Designing a minibinder against a Paraburkholderia lysozyme

The surface this binder covered on a lysozyme from Paraburkholderia was built largely from loops. It combined a hydrophobic patch, stretches of exposed backbone and a cluster of arginines. The binder was a four-helix protein of 77 residues. All structures and binding effects described here were computed, not measured in a laboratory.

Target sequence: MAADTPRANDAMKMSAEGYAALRINEGVVMHYYNDAPVNGNCTWGVGTLAHLGPCTPGELQRAVLPEQVNAILTARVHDAERLVRATVTEHPLTQAQFDAAVSFAYNSTNRNTRETLDPANRGDMAGVAQHVSLNVMVTPRDRRGRPIGPPRRSRGLANRRVRESAPFRMQRP

Starting binder: MSKVDEALERFLEFFKDNPEGREIFREFVKNESSDVVKDNLVYFKAKVDGGIEKFDDEDELEEAYDALIDALEERAK

In silico complex, binder last:
Amino acid sequence: MAADTPRANDAMKMSAEGYAALRINEGVVMHYYNDAPVNGNCTWGVGTLAHLGPCTPGELQRAVLPEQVNAILTARVHDAERLVRATVTEHPLTQAQFDAAVSFAYNSTNRNTRETLDPANRGDMAGVAQHVSLNVMVTPRDRRGRPIGPPRRSRGLANRRVRESAPFRMQRP
Amino acid sequence: MSKVDEALERFLEFFKDNPEGREIFREFVKNESSDVVKDNLVYFKAKVDGGIEKFDDEDELEEAYDALIDALEERAK
Repeated sequence: MAADTPRANDAMKMSAEGYAALRINEGVVMHYYNDAPVNGNCTWGVGTLAHLGPCTPGELQRAVLPEQVNAILTARVHDAERLVRATVTEHPLTQAQFDAAVSFAYNSTNRNTRETLDPANRGDMAGVAQHVSLNVMVTPRDRRGRPIGPPRRSRGLANRRVRESAPFRMQRP
Repeated sequence: MSKVDEALERFLEFFKDNPEGREIFREFVKNESSDVVKDNLVYFKAKVDGGIEKFDDEDELEEAYDALIDALEERAK
């Protein structure tokens, strides 16, 4: 074949409902702040890293405008959409499945997203649901950056994964 | 060149698009104790582990991060 076959989800984009659900999950701070009690890293908006190390005094006085938050959220959603389209190439997703996949990609590493969503390429939506549901572990670290125990389940992350896995358990047109 | 300086520059390769931020962190690493700098790195790692900050070369970032932590621990002796 002289050209690549179009990928199954290339025309998909997150729905307005998907964006609304994501905005509920992401906290918004309309100013720059240090993300820890002592020193912290300079942060703004939806947890966006401005830089490592504390904010400067000028940064702490700087307001964040709603359009800046909307722009970065949209850019991050576009990156997540691109990853989902590039990962699930062989099988169409419903809109609810695509929105959930984008929400997962937004909140996961690129490697973990590719591994978690790959079963969708064979139409194995139950497999995707299982992988999403198991992605609930965090590694606790001490103040020096060292692991202080094995990975453990996060209840908050587990609750988000229930929502994100549901469209893959309900195979409706 | 100190072990911290070498590890820091390796780590900062992931932040080339933010030269002002790189300089702020260089000064922070120079002027603050290893314990304080490591706290900031732990909070950064949490953002990466949670997917809030994303990087293409995930394995290389992890290696650079660990090397910087190790160098800071050596400096604290």

In the starting model, the binder's Phe11, Phe15, Phe25 and Phe44 gathered around the target's Leu52. Its third helix ran past the target's loop from Asp35 to Asn41 and reached Arg141, Arg143 and Arg144. Each step changed the best design so far, called the baseline, and was compared with it.

Step 1 was Phe11Tyr + Glu73Tyr, for which we'd expect weaker binding than the baseline's. The binder adopted a different pose. In helix 1, Phe11 had rested on the target's Leu52, whereas the tyrosine lay against Pro37. In helix 4, position 73 lost its faint contact with the target's Arg144. Neither substitution could be blamed individually, and both were dropped.

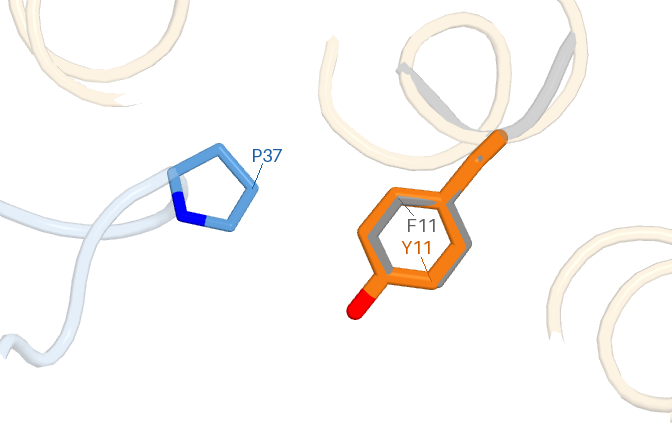
Phe11Tyr beside the target's Pro37, with the old binder laid onto the new pose, the old side chain gray, the new one orange and the target blue. These views use one predicted model apiece and draw its polar contacts as dashes; only those that persist from model to model count as bonds in the text.

Step 2 was Glu58Ser, and the predicted outcome was a loss of affinity. Glu58, in helix 4, had hydrogen-bonded to the backbone of the target's Asn110 and Arg111. Serine, probably too short to reach, found no lasting partner. The pose shifted, and the binder's Glu53 and Lys54 lost their contacts with the target's Leu49 and Ala105, respectively. Glutamate stayed.

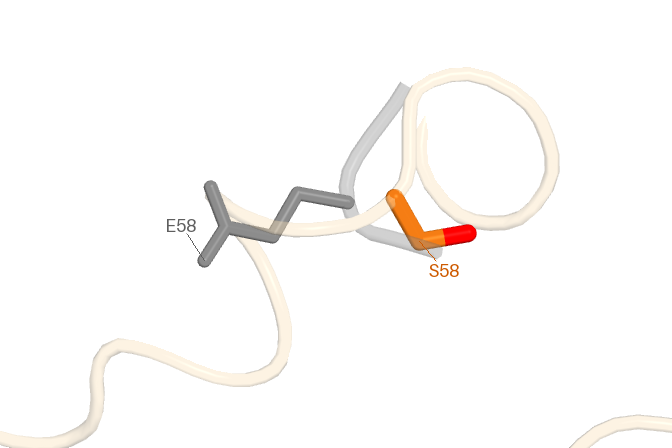
Glu58Ser, with the old binder laid onto the new pose and no target residue near enough to draw.

Step 3 was Tyr43Lys, and my guess from the prediction is that it strengthened binding. Like the tyrosine, this helix 3 lysine leaned on the target's Ala36, but it added a hydrogen bond to the backbone of Val38. The binder's Asn40 also settled against the target's Asn39. Lysine plausibly suited this loop because its carbon chain could pack while its amine reached a carbonyl. It joined the baseline.

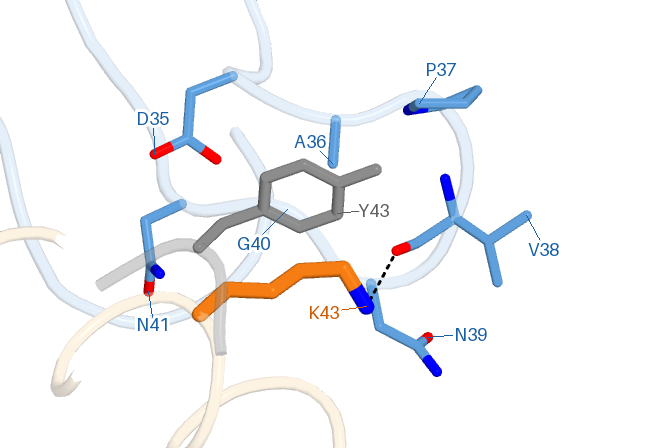
Tyr43Lys beside the target's residues Asp35 through Asn41.

In step 4, Lys45Arg gave a binder predicted to be about equivalent to the baseline. Lys45, in helix 3, had no stable partner on the target. Arginine hydrogen-bonded to the backbone of the target's Arg144 and lay against Gly145, yet these new contacts brought no clear benefit, and the baseline stood.

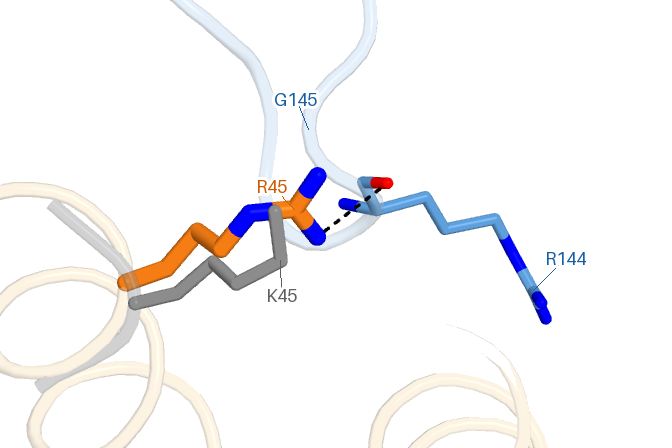
Lys45Arg with the target's Arg144 and Gly145.

Carrying Ile24Asn + Lys43Ser in step 5, the binder was impaired in predicted binding. Ile24, in helix 2, had packed against the target's His51 and Thr56, and the polar asparagine let go of both. Ser43 only skimmed the loop where lysine had held the target's Ala36 and Val38. Either loss may have mattered, and new contacts from the binder's Lys47 to the target's Gly47 and Leu49 did not compensate. The pair was discarded.

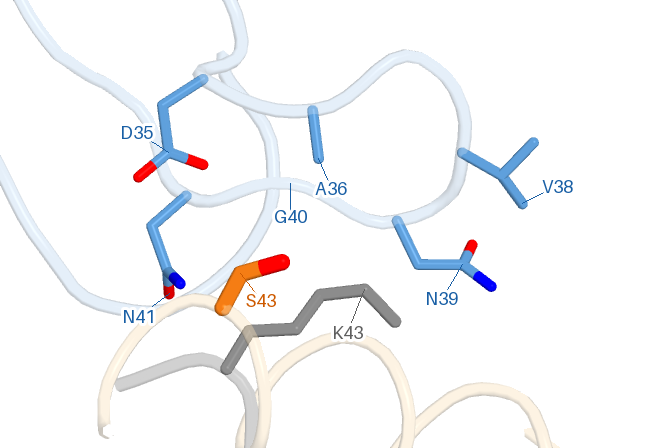
Lys43Ser with the target's Asp35, Ala36 and Val38 through Asn41.

Following Lys45Arg + Gly50Ala in step 6, the binder was predicted to bind more strongly, and both helix 3 substitutions were kept. Arg45 now merely brushed the target's Arg143 to Gly145. Ala50 grazed the target's Asn107, as glycine had, along with Ser108 and Thr109, while the binder's Lys43 gained packing against the target's Asn39. Since arginine alone had made little difference, the gain probably came from alanine or from the combination. Alanine may have steadied the helix, but such light contacts did not establish a cause.

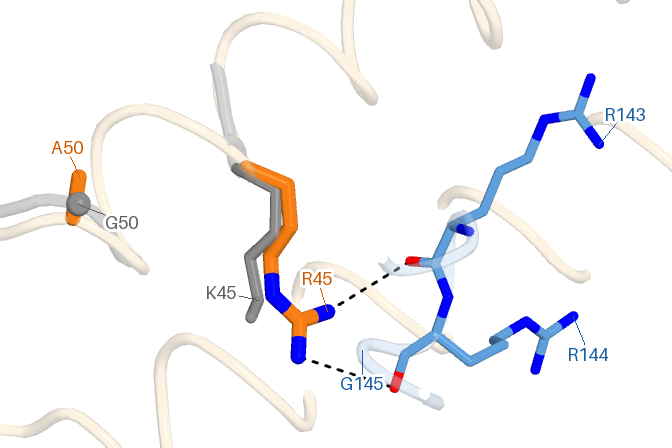
Lys45Arg + Gly50Ala with the target's Arg143, Arg144 and Gly145.

For step 7, Lys38Met + Asp66Glu, we'd expect stronger binding than the baseline's. Lys38, in helix 3, had pressed against the target's Arg143, bringing like charges together. Neutral methionine preserved the packing without that repulsion. Position 66, in helix 4, was only in marginal contact with the target's Arg144 before and after, and the binder's Asn40 lost a backbone hydrogen bond to the target's Asn41. Charge relief was a plausible explanation, though it was not tested alone. Both substitutions entered the baseline.

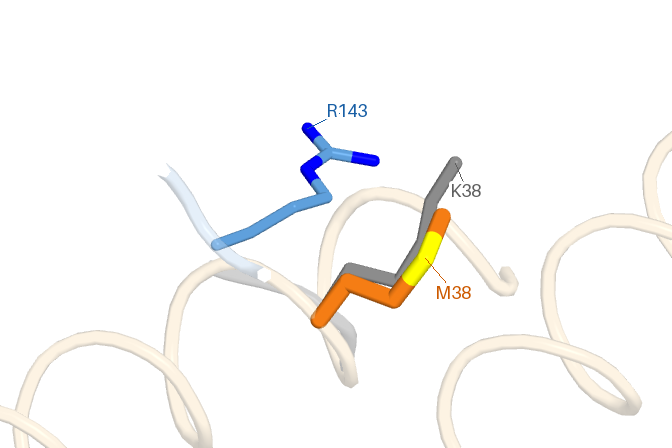
Lys38Met beside the target's Arg143.

In step 8, Arg45Lys + Gly51Ala made the design a far poorer binder in the prediction. Position 45 stayed at the fringe, near the target's Gly145. Gly51, in the loop after helix 3, had lightly touched the target's Tyr106, Ser108 and Thr109, while alanine pressed against the latter two. Lysine and arginine had been interchangeable in step 4, so suspicion fell on alanine, whose methyl group may have crowded the site or hindered a turn that needed glycine. Neither substitution was retained.

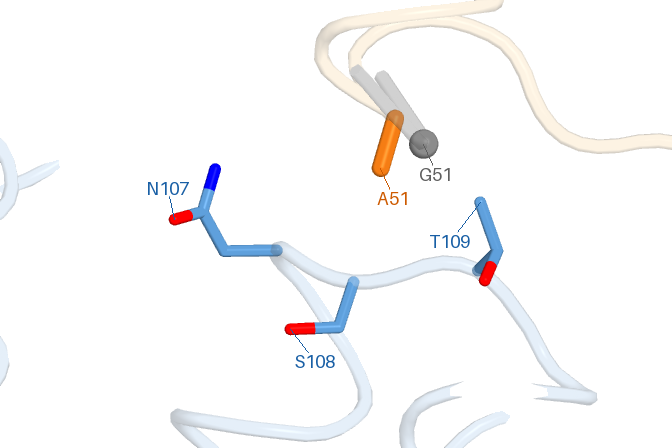
Gly51Ala with the target's Asn107, Ser108 and Thr109.

Step 9 paired Phe28Leu + Asp49Glu, and my reading of the prediction is that binding weakened. In helix 2, the ring of Phe28 had covered the target's Gly53 and Pro54, which the smaller leucine scarcely reached. In helix 3, Glu49 preserved the salt bridge to the target's Arg141. The binder's Asn40 lost hydrogen bonds to the target's Asn39 and Gly40, although other contacts formed along that loop. Aromatic rings stack well on proline, so losing one may have contributed. The baseline was left alone.

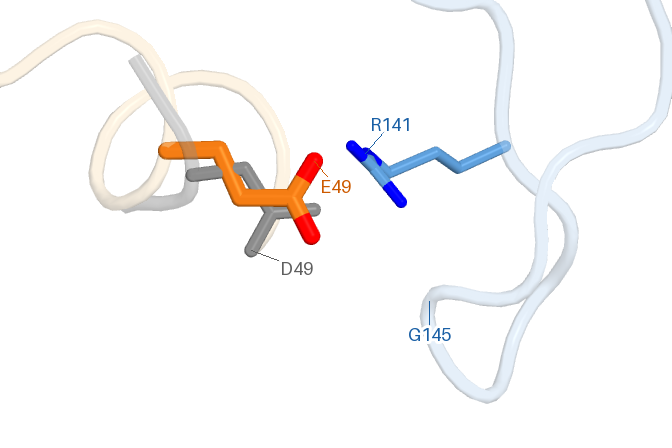
Asp49Glu with the target's Arg141 and Gly145.

Relative to the baseline, Phe25Leu in step 10 made a roughly equivalent binder in the model. This helix 2 position held on to the target's Leu52 but released Gly53, and hydrogen bonds rearranged around the binder's Asn40 and Lys43. A smaller hydrophobic side chain seemed sufficient here, but with no gain, phenylalanine stayed.

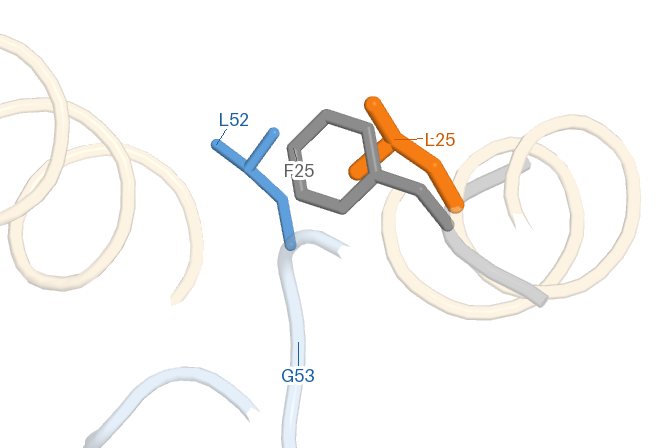
Phe25Leu with the target's Leu52 and Gly53.

Carrying Phe11His + Ile24Leu in step 11, the binder was essentially unchanged in predicted binding. Leu24 packed against the target's His51 and Thr56 as isoleucine had, consistent with their similar size and greasiness. His11 made only glancing contact with the target's Leu52, suggesting that the close fit of Phe11 was dispensable in this setting. Neither substitution was carried forward.

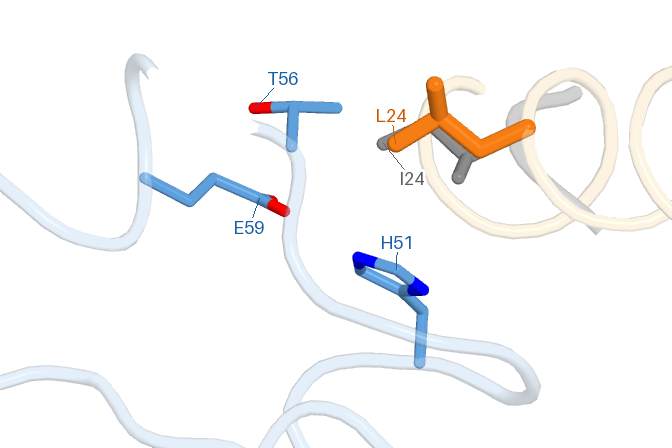
Ile24Leu with the target's His51, Thr56 and Glu59.

Following Ile52Val in step 12, the binder was expected to bind about as strongly as before. This loop residue had made light contact with the target's Arg76 and Asn107, and valine did likewise while also brushing Gly47. There was apparently little packing to lose by removing a carbon. Isoleucine remained.

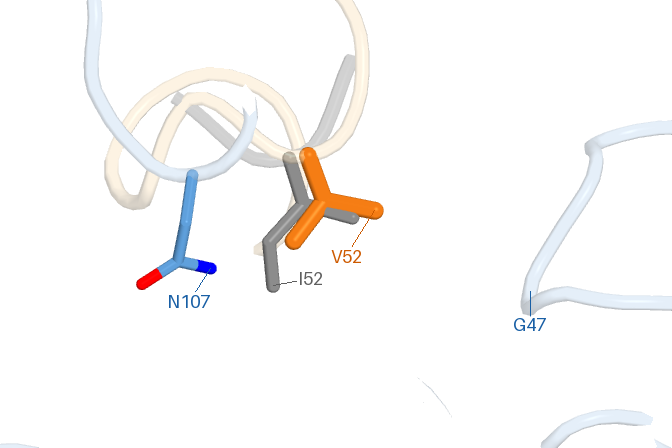
Ile52Val with the target's Gly47 and Asn107.

For Asp39Glu in step 13, we'd expect binding on par with the baseline's. From helix 3, both acids hydrogen-bonded to the target's Asn39, and the longer glutamate also rested against it. Its greater flexibility may have offset the added packing. The baseline kept aspartate.

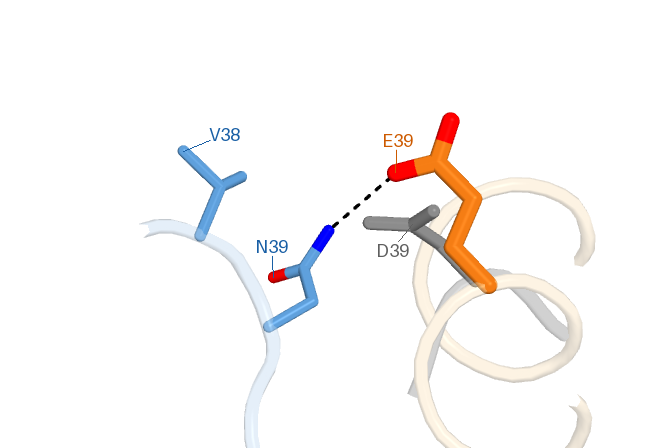
Asp39Glu with the target's Val38 and Asn39.

Step 14 was Lys54Val, and the predicted outcome was a large loss of affinity. From the binder's loop, Lys54 had hydrogen-bonded to the backbone of the target's Ala105 and Ser108. Valine, short and lacking a side-chain donor, only grazed Asn110. The binder's Asn40 also lost its bond to the target's Gly53. The lysine appeared to be an anchor, and it stayed.

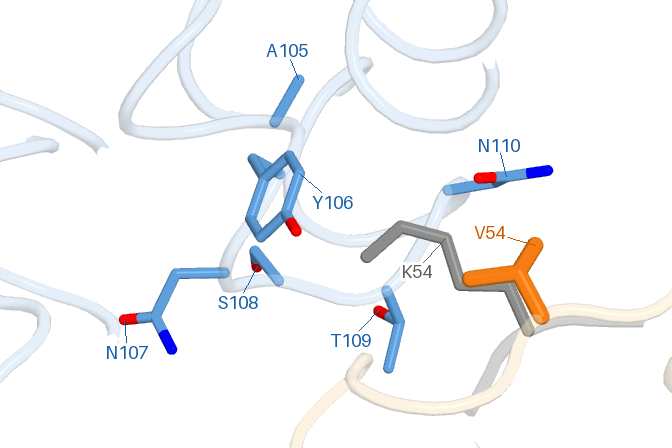
Lys54Val with the target's residues Ala105 through Asn110.

Step 15 was Asn40His + Ala50Gly, which, going by the prediction, left binding about unchanged. In helix 3, His40 retained the asparagine's hydrogen bonds to the backbone of the target's Asn39 and Gly40, lost the one to Gly53, and added packing against Asn41, Gly53 and Pro54. Gly50 skimmed the same target residues as alanine. Each substitution could have been harmless, or their effects could have cancelled. Neither was adopted.

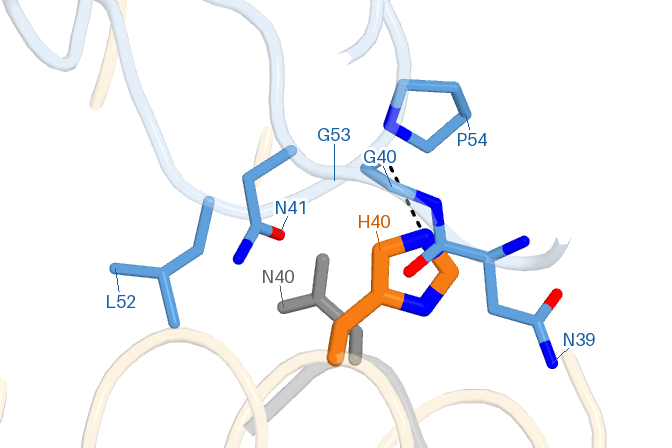
Asn40His with the target's Asn39 through Asn41 and Leu52 through Pro54.

In step 16, Ile69Trp made the design a poorer binder than the baseline in the model. Ile69, in helix 4, had lain against the target's Arg144, and tryptophan reached Arg143 too. The binder's Arg45 and Asp49 gained packing nearby, but its Met38 and Tyr65 lost their hold on the target's Arg143. The bulky ring may have displaced more useful contacts than it created, and it was dropped.

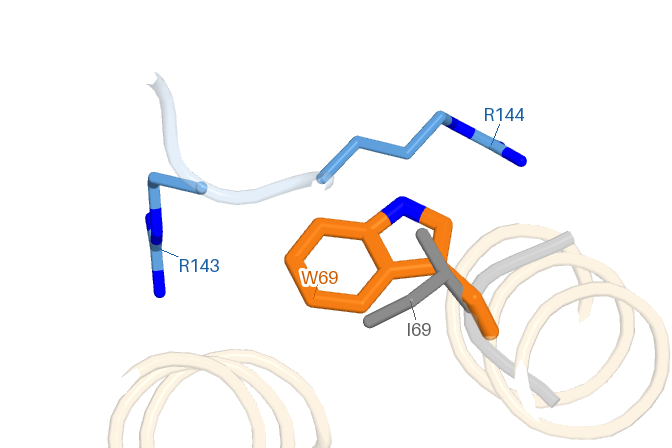
Ile69Trp with the target's Arg143 and Arg144.

The best design overall was the one from step 7, carrying Lys38Met + Tyr43Lys + Lys45Arg + Gly50Ala + Asp66Glu. It was predicted to bind far better than the starting binder, and its interface was modelled with confidence.

Final binder: MSKVDEALERFLEFFKDNPEGREIFREFVKNESSDVVMDNLVKFRAKVDAGIEKFDDEDELEEAYEALIDALEERAK

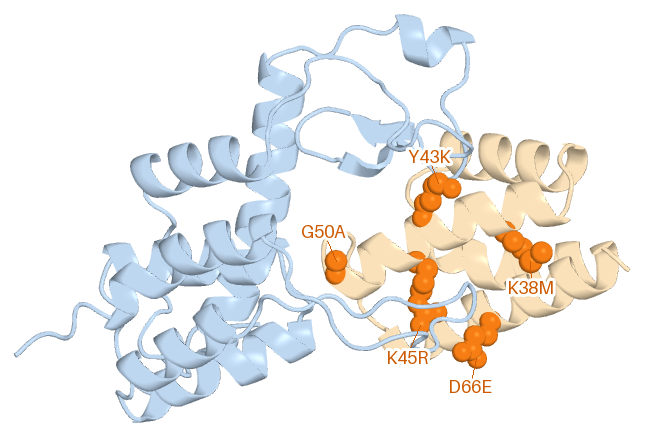
The whole final complex, with the target pale blue, the binder pale orange and the side chains that differ from the start as orange spheres.

For this target, the predictions favored hydrophobic cover over Leu49 and His51 to Pro54, supplied by binder positions 11, 15, 24, 25, 28 and 44. Leucine was tolerated at 24 and 25 and histidine at 11, while pairs that made 24 polar or removed the ring at 28 fared worse. Around that patch, they favored lysines at binder positions 43 and 54, long enough to bond to the target's backbone, with Asn40 adding further hydrogen bonds.

Near the target's arginines, the preferred design placed neutral packing residues at binder positions 38, 42 and 69 and acids at 49, 70 and 73, while its Lys47 paired with the target's Asp35. The predictions argued against valine at binder position 54, serine at 58 and tryptophan at 69. Less directly, from paired substitutions, they favored keeping glycine at 51 and avoiding a positive charge at 38.